Design review of a minibinder against an alphaproteobacterial excisionase

Target, an excisionase from Alphaproteobacteria (possibly one domain of it): MPGADRLISTREAAEVLGVSSSYLAKSRLTGEGPRFIKIGARVLYRPSDLDAWLSERSRSSTAEYDAAS

Starting binder, 94 residues: QGLSAAELEAKIEKGDLSKETVRWVVGYLRSLADDLEEEYPGPEILDWVVVDENGEEHPLRMSKSVFEKMKEMAEKDPDLAAAIEYLEKFGKLQ

Folding the sequences together gives this model.
């Protein structure tokens, strides 16, 4: 039975977010993407962390981003 | 902070081998290769190295099938295309 917070790959996360795997790979270096889990070279995402990241983006504005910095 | 395609193209034109630029390119391609290795395993390994302006070596190792997939992805991703161009121009296979 699938769990609500099973770990998923970068490819699966990219599909969920509607972005490229390349975008996510780059986001890990810049720190601008969702939280991730790294076990050796393997990168995994929790669906709840993807939802949290999307929620922040859906409420943000340019003024809100500037104020938060 | 990332380097855009335009910024990387300018660095390629100037022959910019600064440590910061080399670290960005190698780091970006390493991060993407790590994601792809499970899906694109292969027996042949490409062992790139980029030597920066200070003589420091920045290795980048990946399967050939991963590199070929990256080049395919680059057709739709200017930032990735520029990073690969940088690697191919200034890197050496060992």
């Amino acid at each position: 039975m699938p769990g609500a917070d099973r770990l998923i790959s970068t490819r699966e996360a990219a599909e969920v977010l509607g972005v490229s795997s390349s975008y996510l790979a780059k986001s890990r270096l810049t720190g601008e993407g969702p939280r991730f889990i790294k076990i050796g070279a393997r990168v995994l995402y929790r669906p709840s962390d993807l939802d949290a990241w999307l929620s922040e983006r859906s409420r943000s504005s340019t003024a809100e981003y500037d104020a938060a910095s | 902070q990332g380097l855009s395609a335009a910024e990387l193209e300018a660095k390629i034109e100037k022959g910019d081998l600064s440590k910061e630029t080399v670290r960005w390119v190698v780091g970006y391609l390493r991060s993407l290769a790590d994601d792809l290795e499970e899906e694109y395993p292969g027996p042949e390994i490409l062992d790139w190295v980029v030597v920066d302006e200070n003589g420091e070596e920045h290795p980048l190792r990946m399967s050939k099938s991963v590199f070929e997939k990256m080049k395919e992805m680059a057709e739709k991703d200017p930032d990735l295309a520029a990073a690969i161009e940088y690697l191919e121009k200034f890197g050496k296979l060992q």

The site spans the target's helical residues Thr10, Arg11, Ser21, Ser22, Ala25, Lys26, Arg28, Leu29 and Thr30, with Lys38, Arg42 and Val43 on strands and Ala41 in a loop. The binder meets this positively charged surface mainly through its second helix. All structures and binding effects here are a model's informed guesses, not measurements.

Each candidate is made from the incumbent, the best design so far, and compared with it. Mutations are always in the binder, and the residues they contact belong to the target.

The first candidate combines Glu38→Lys, Asp77→Phe and Asp79→Ser. Glu38 forms a salt bridge with target Arg42, Asp77 hydrogen-bonds to Ser22 from a loop, and Asp79, in the fourth helix, pairs with Lys26. For this variant, predicted affinity declines sharply. The model cannot place it reliably, plausibly because so much negative charge is withdrawn from a basic surface.

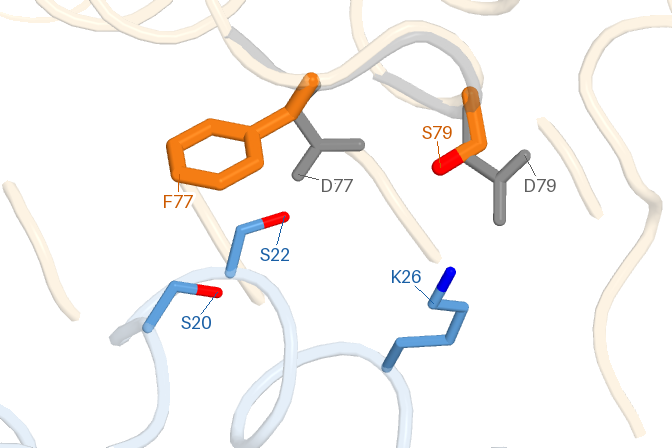
Asp77→Phe and Asp79→Ser overlaid on the earlier pose near Ser22 and Lys26, with old side chains gray, new ones orange and target residues blue. Each close-up shows one of several predicted models, with close polar atoms joined by dashes; the discussion ignores those that don't recur across predictions.

Next come Trp24→Phe and Glu38→Arg. Trp24 lies against target Lys26, Leu29 and Thr30, while Glu38 pairs with Arg42. This mutant looks like an improvement in the prediction and becomes the incumbent. Phe24 keeps Lys26 and Leu29, and Arg38 rests against Arg42 despite their like charges. Arginines can stack, but these contacts do not readily explain the gain.

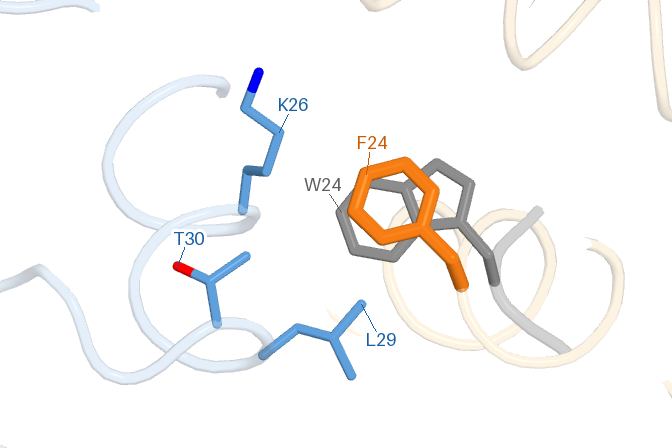
Trp24→Phe beside target Lys26, Leu29 and Thr30.

Leu32→Ile, Asp35→Pro and Met73→Leu arrive together. Leu32 sits on target Ala25, Asp35 hydrogen-bonds to Thr10 and forms a salt bridge with Arg28, and Met73, in the third helix, grazes Ser22. The binder bearing them is predicted to stick far worse than the incumbent. No dependable complex emerges. Proline is the likeliest cause, since it removes the carboxylate and tends to break helices.

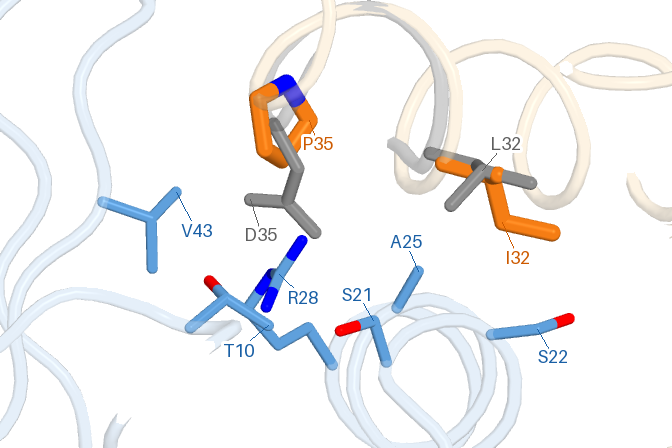
Asp35→Pro and Leu32→Ile overlaid on the earlier pose near target Thr10, Ala25 and Arg28.

Phe24→Tyr and Asp34→Tyr replace the ring against target Lys26 and Leu29 and the acid paired with Lys38. If the binder acquires both, the complex is expected to be much less stable. Its arrangement is uncertain, and either the added hydroxyl at 24 or the exchange of charge for bulk at 34 could be responsible.

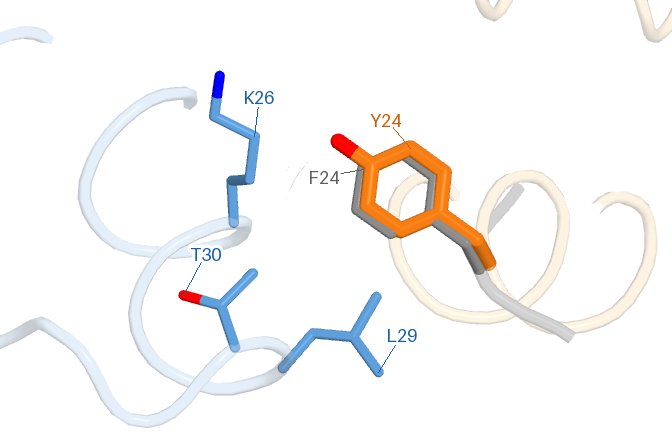
Phe24→Tyr beside target Lys26, Leu29 and Thr30.

Gly27→Phe adds a ring where glycine only skims target Leu29, and Asp77→His changes Ser22's hydrogen-bond partner. The computed effect on binding is strongly detrimental. With no trustworthy structure, crowding at 27 and loss of the acid at 77 both remain possible causes.

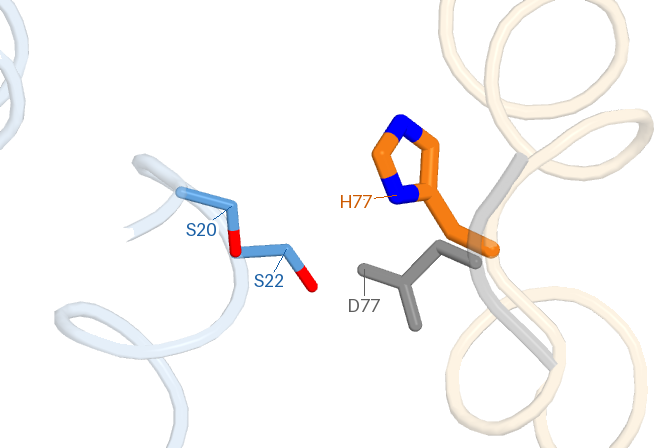
Asp77→His overlaid on the earlier pose near target Ser20 and Ser22.

Tyr28→Ser, Ser31→Arg and Asp34→Val all fall in the second helix. Tyr28 hydrogen-bonds to target Ser22 and leans on Lys26, Ser31 hydrogen-bonds with Ala25 and Arg28, and Asp34 pairs with Lys38. Modelled affinity drops steeply, and the binder finds no clear position. Losing a ring and an acid while setting arginine beside the target's Arg28 may all contribute.

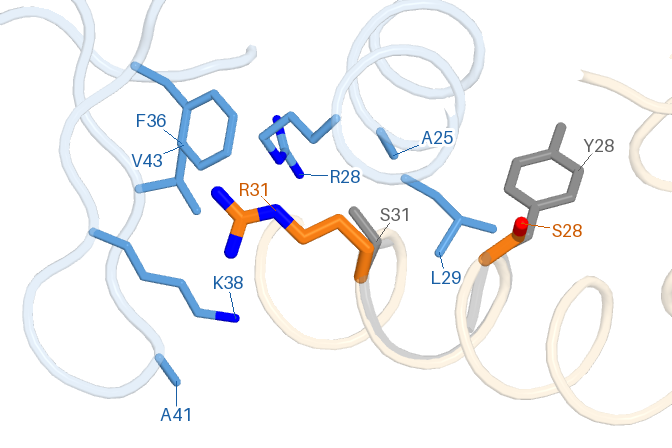
Tyr28→Ser and Ser31→Arg overlaid on the earlier pose near target Ala25, Arg28 and Leu29.

Another candidate pairs Tyr28→Trp with Leu32→Ile, changing the ring on target Ser22 and Lys26 and the side chain on Ala25. By the prediction it looks like a step forward, and both mutations are kept. Trp28 hydrogen-bonds to the backbone of Ser22 and covers Ser22, Ala25 and Lys26, while Ile32 settles against Ser22. The broader ring probably fits this helix face more fully, though its share of the gain is not isolated.

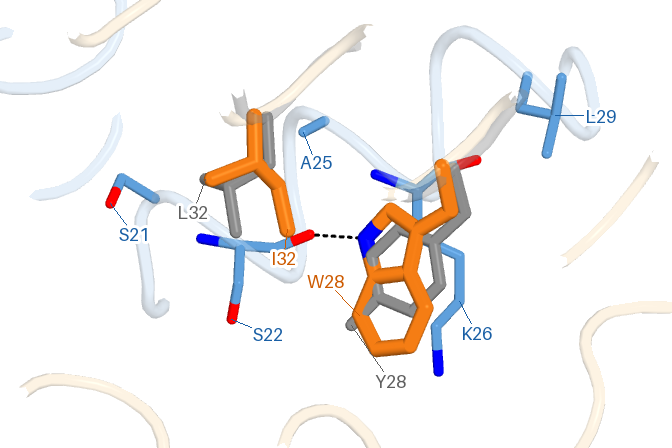
Tyr28→Trp and Leu32→Ile beside target Ser22, Ala25 and Lys26.

Ser31→Asp and Asp34→Met follow. Ser31 hydrogen-bonds with target Arg28 and the backbone of Ala25, and Asp34 pairs with Lys38. This binder is predicted to hold less well than the incumbent. Asp31 gains a salt bridge to Arg28 but loses the hydrogen bond to Ala25, and Met34 merely lies against Lys38 and Ala41. The new ion pair apparently does not repay what is given up.

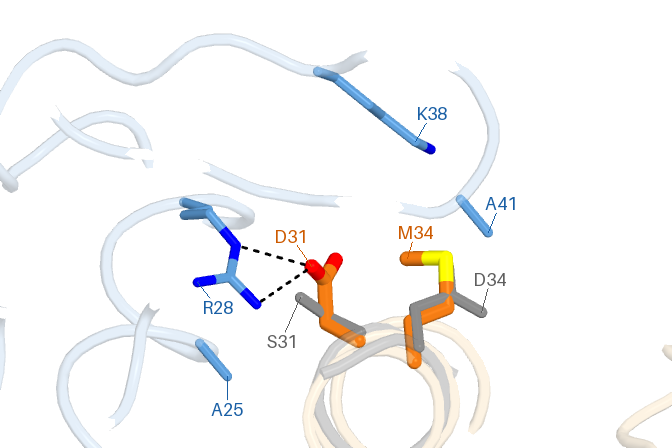
Ser31→Asp and Asp34→Met beside target Ala25, Arg28, Lys38 and Ala41.

Gln1→Leu and Gly2→Ser alter the binder's N-terminal loop, which brushes target Lys26, Thr30 and Glu32, while Asp34→Glu lengthens the acid facing Lys38. With these mutations the complex is expected to be more stable, and this becomes the incumbent. Glu34 keeps the salt bridge and also reaches Ala41, although Ser31 loses its hydrogen bond to Ala25. The terminus still hardly engages, so glutamate's reach is a likely but unproven explanation.

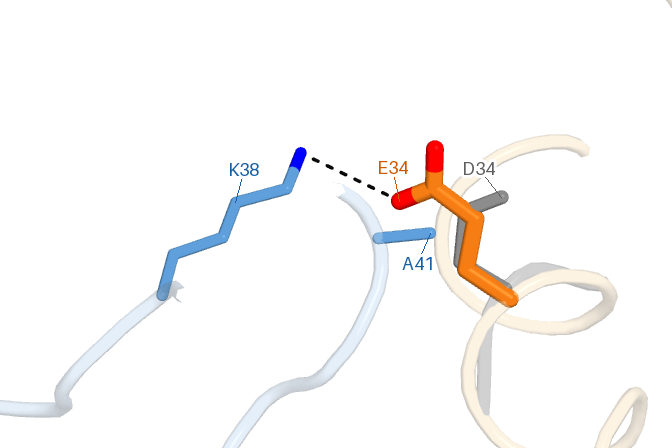
Asp34→Glu beside target Lys38 and Ala41.

Phe24→Asn and Asp77→Pro replace the ring on target Lys26 and Leu29 and the hydrogen bond to Ser22. Their predicted effect is severely unfavorable, leaving the binding mode unresolved. Asparagine offers leucine little nonpolar surface, and proline's side chain cannot hydrogen-bond, so both may hurt.

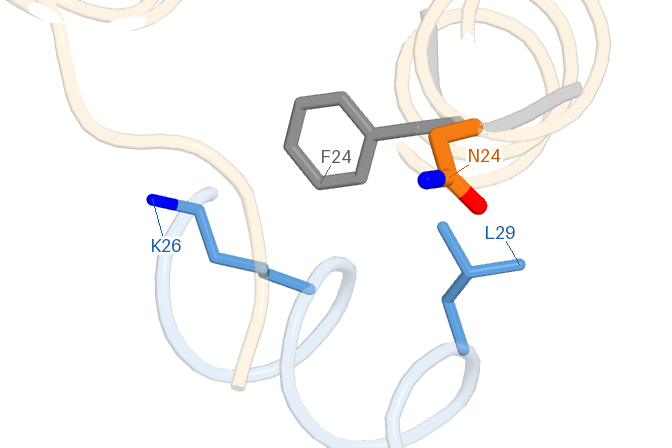
Phe24→Asn overlaid on the earlier pose near target Lys26 and Leu29.

Asp35→Ala and Asp77→Asn neutralize the acids that engage target Thr10, Arg28 and Ser22. Computed affinity falls a long way, and no convincing complex forms. Both replacements should be easy on the fold, which points toward the missing carboxylates.

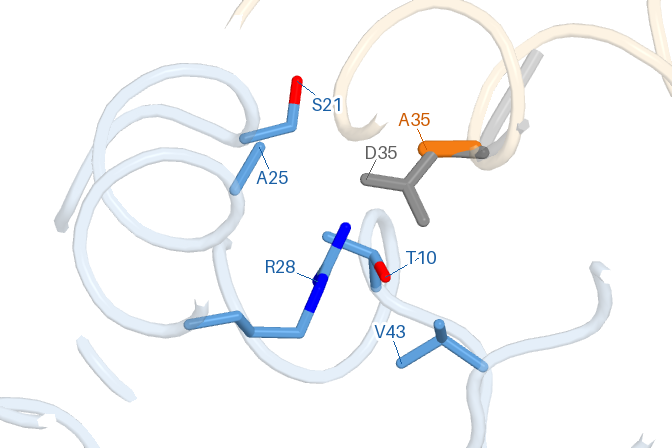
Asp35→Ala overlaid on the earlier pose near target Thr10 and Arg28.

Leu3→Met changes a loop residue at the edge of target Lys26, and Ile32→Ala shortens the side chain against Ser22. In the model, this mutant looks like a large step backward. Met3 makes a backbone hydrogen bond with Lys26 and Ser31 regains its bond to Ala25, but Ala32 scarcely reaches the target. Lost packing at 32 probably outweighs those additions.

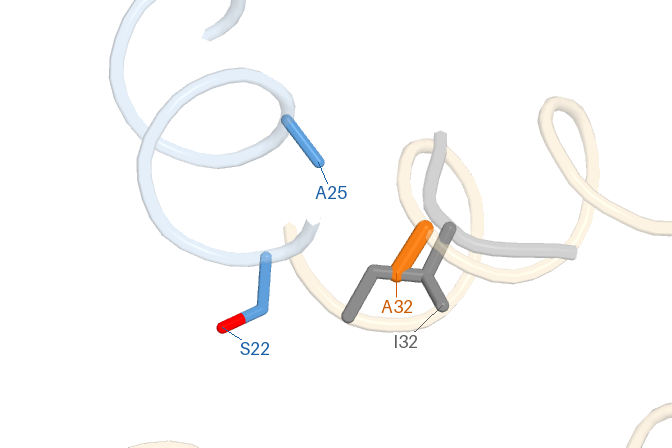
Ile32→Ala beside target Ser22 and Ala25.

Glu34→Gln and Asp35→Thr act on neighboring acids, the first paired with target Lys38 and the second with Arg28 and Thr10. The resulting binder is expected to stick much more weakly than the incumbent, and its placement is unreliable. Both new residues can hydrogen-bond, suggesting that polarity without charge is insufficient at one or both positions.

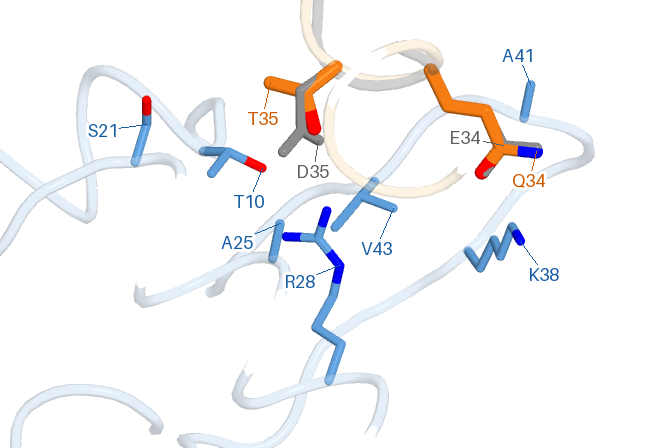
Asp35→Thr and Glu34→Gln overlaid on the earlier pose near target Thr10, Arg28 and Lys38.

Ile32→Val and Asp77→Asn are conservative changes to residues that both touch target Ser22. Given this pair, the modelled complex is far less stable and has no well-defined geometry. Valine may be too short, but Asn77 also appeared in an earlier collapse, making the lost charge a suspect.

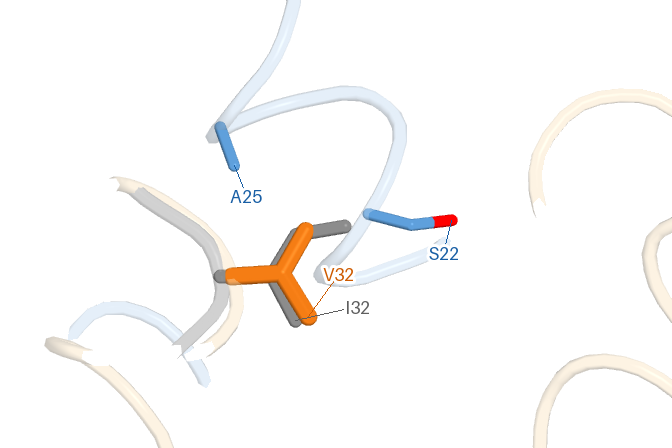
Ile32→Val overlaid on the earlier pose near target Ser22 and Ala25.

Asp35→Ser changes the partner of target Thr10 and Arg28, and Glu39→Arg reverses the charge paired with Arg11. The predicted effect on binding is very damaging. The model settles on no docking, plausibly because the salt bridges disappear and Arg39 would repel Arg11.

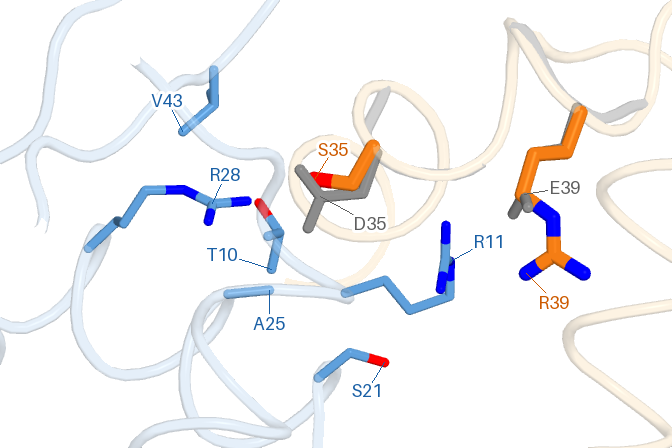
Asp35→Ser and Glu39→Arg overlaid on the earlier pose near target Thr10, Arg11 and Arg28.

Phe24→Val and Arg38→Gln replace the residues lying on target Lys26 and Leu29 and on Arg42. Predicted affinity declines greatly. Val24 only grazes Leu29, and Gln38 makes glancing contact with Arg42 and Val43. The binder's Leu3 now rests on Lys26, but that seems too little to replace the lost packing.

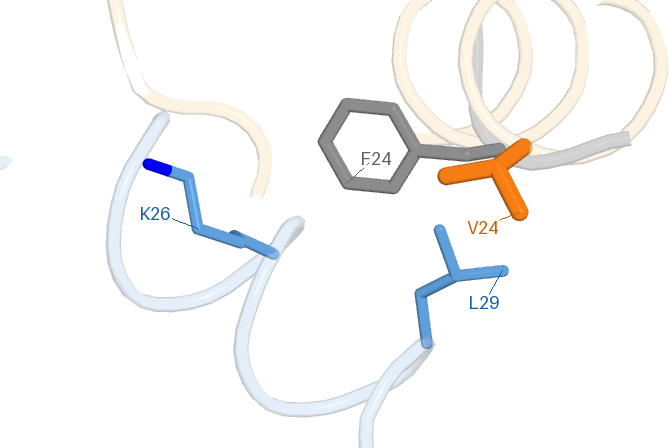
Phe24→Val beside target Lys26 and Leu29.

Ile32→Leu and Arg38→Glu restore the starting residues where the incumbent touches target Ser22 and Arg42. The prediction makes this look like a step backward. Yet Leu32 contacts both Ser22 and Ala25, Glu38 recovers its salt bridge, and Ser31 again hydrogen-bonds to Ala25. The contacts do not account for the decline.

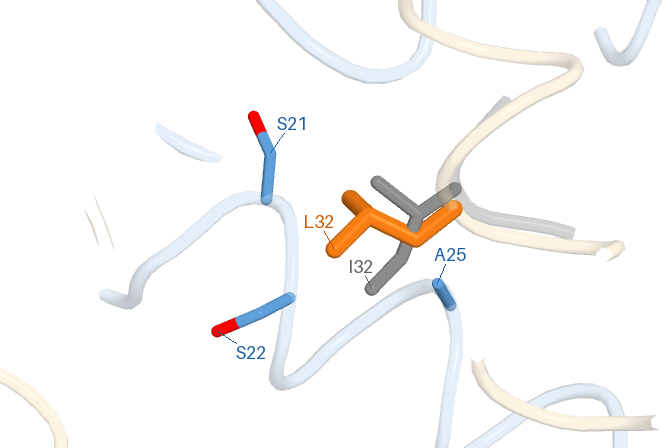
Ile32→Leu beside target Ser21, Ser22 and Ala25.

Ser2→Asn changes a residue that skims target Lys26 and Thr30, and Ile32→Arg changes the one against Ser22. This binder is predicted to attach far less well than the incumbent, with no credible pose. A long cation probably fits poorly in a snug spot on a basic surface.

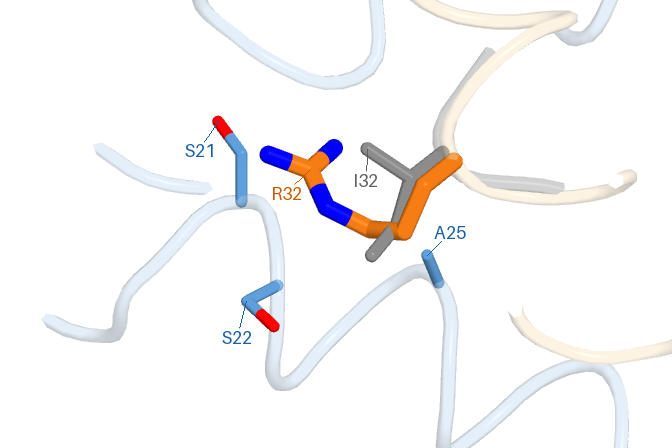
Ile32→Arg beside target Ser21, Ser22 and Ala25.

The best design overall is the ninth candidate, which carries Gln1→Leu, Gly2→Ser, Trp24→Phe, Tyr28→Trp, Leu32→Ile, Asp34→Glu and Glu38→Arg. It is predicted to bind far better than the start, and its interface is modelled with confidence.

Final binder: LSLSAAELEAKIEKGDLSKETVRFVVGWLRSIAEDLEREYPGPEILDWVVVDENGEEHPLRMSKSVFEKMKEMAEKDPDLAAAIEYLEKFGKLQ

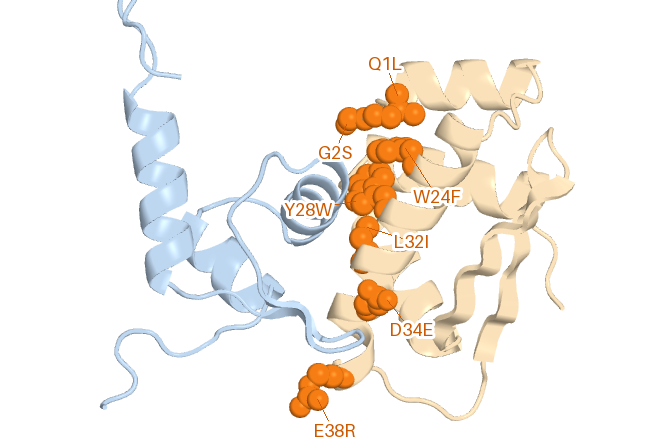
The whole final complex, with the target pale blue, the binder pale orange and side chains that differ from the start as orange spheres.

The predictions favor a nonpolar patch bordered by acids, although mutations always came in groups and each preference is an inference. The patch uses Phe24 against target Lys26 and Leu29, Trp28 across Ala25 and Lys26 with a hydrogen bond to Ser22's backbone, and Ile32 against Ser22. Small Ser31 sits beside the target's Arg28.

Among the acids, Asp35, facing target Thr10 and Arg28, and Asp77, facing Ser22, have the strongest support, since every candidate that replaces either loses its predicted pose. The model also favors Glu34 opposite Lys38, and the best design retains Glu39 opposite Arg11 and Asp79 opposite Lys26. Position 38 is the exception, where the preferred designs carry arginine against target Arg42 for unclear reasons. The predictions argue against neutralizing those acids, putting small residues at 24, 28 or 32, placing proline in the binding helix, or adding arginine at 31, 32 or 39.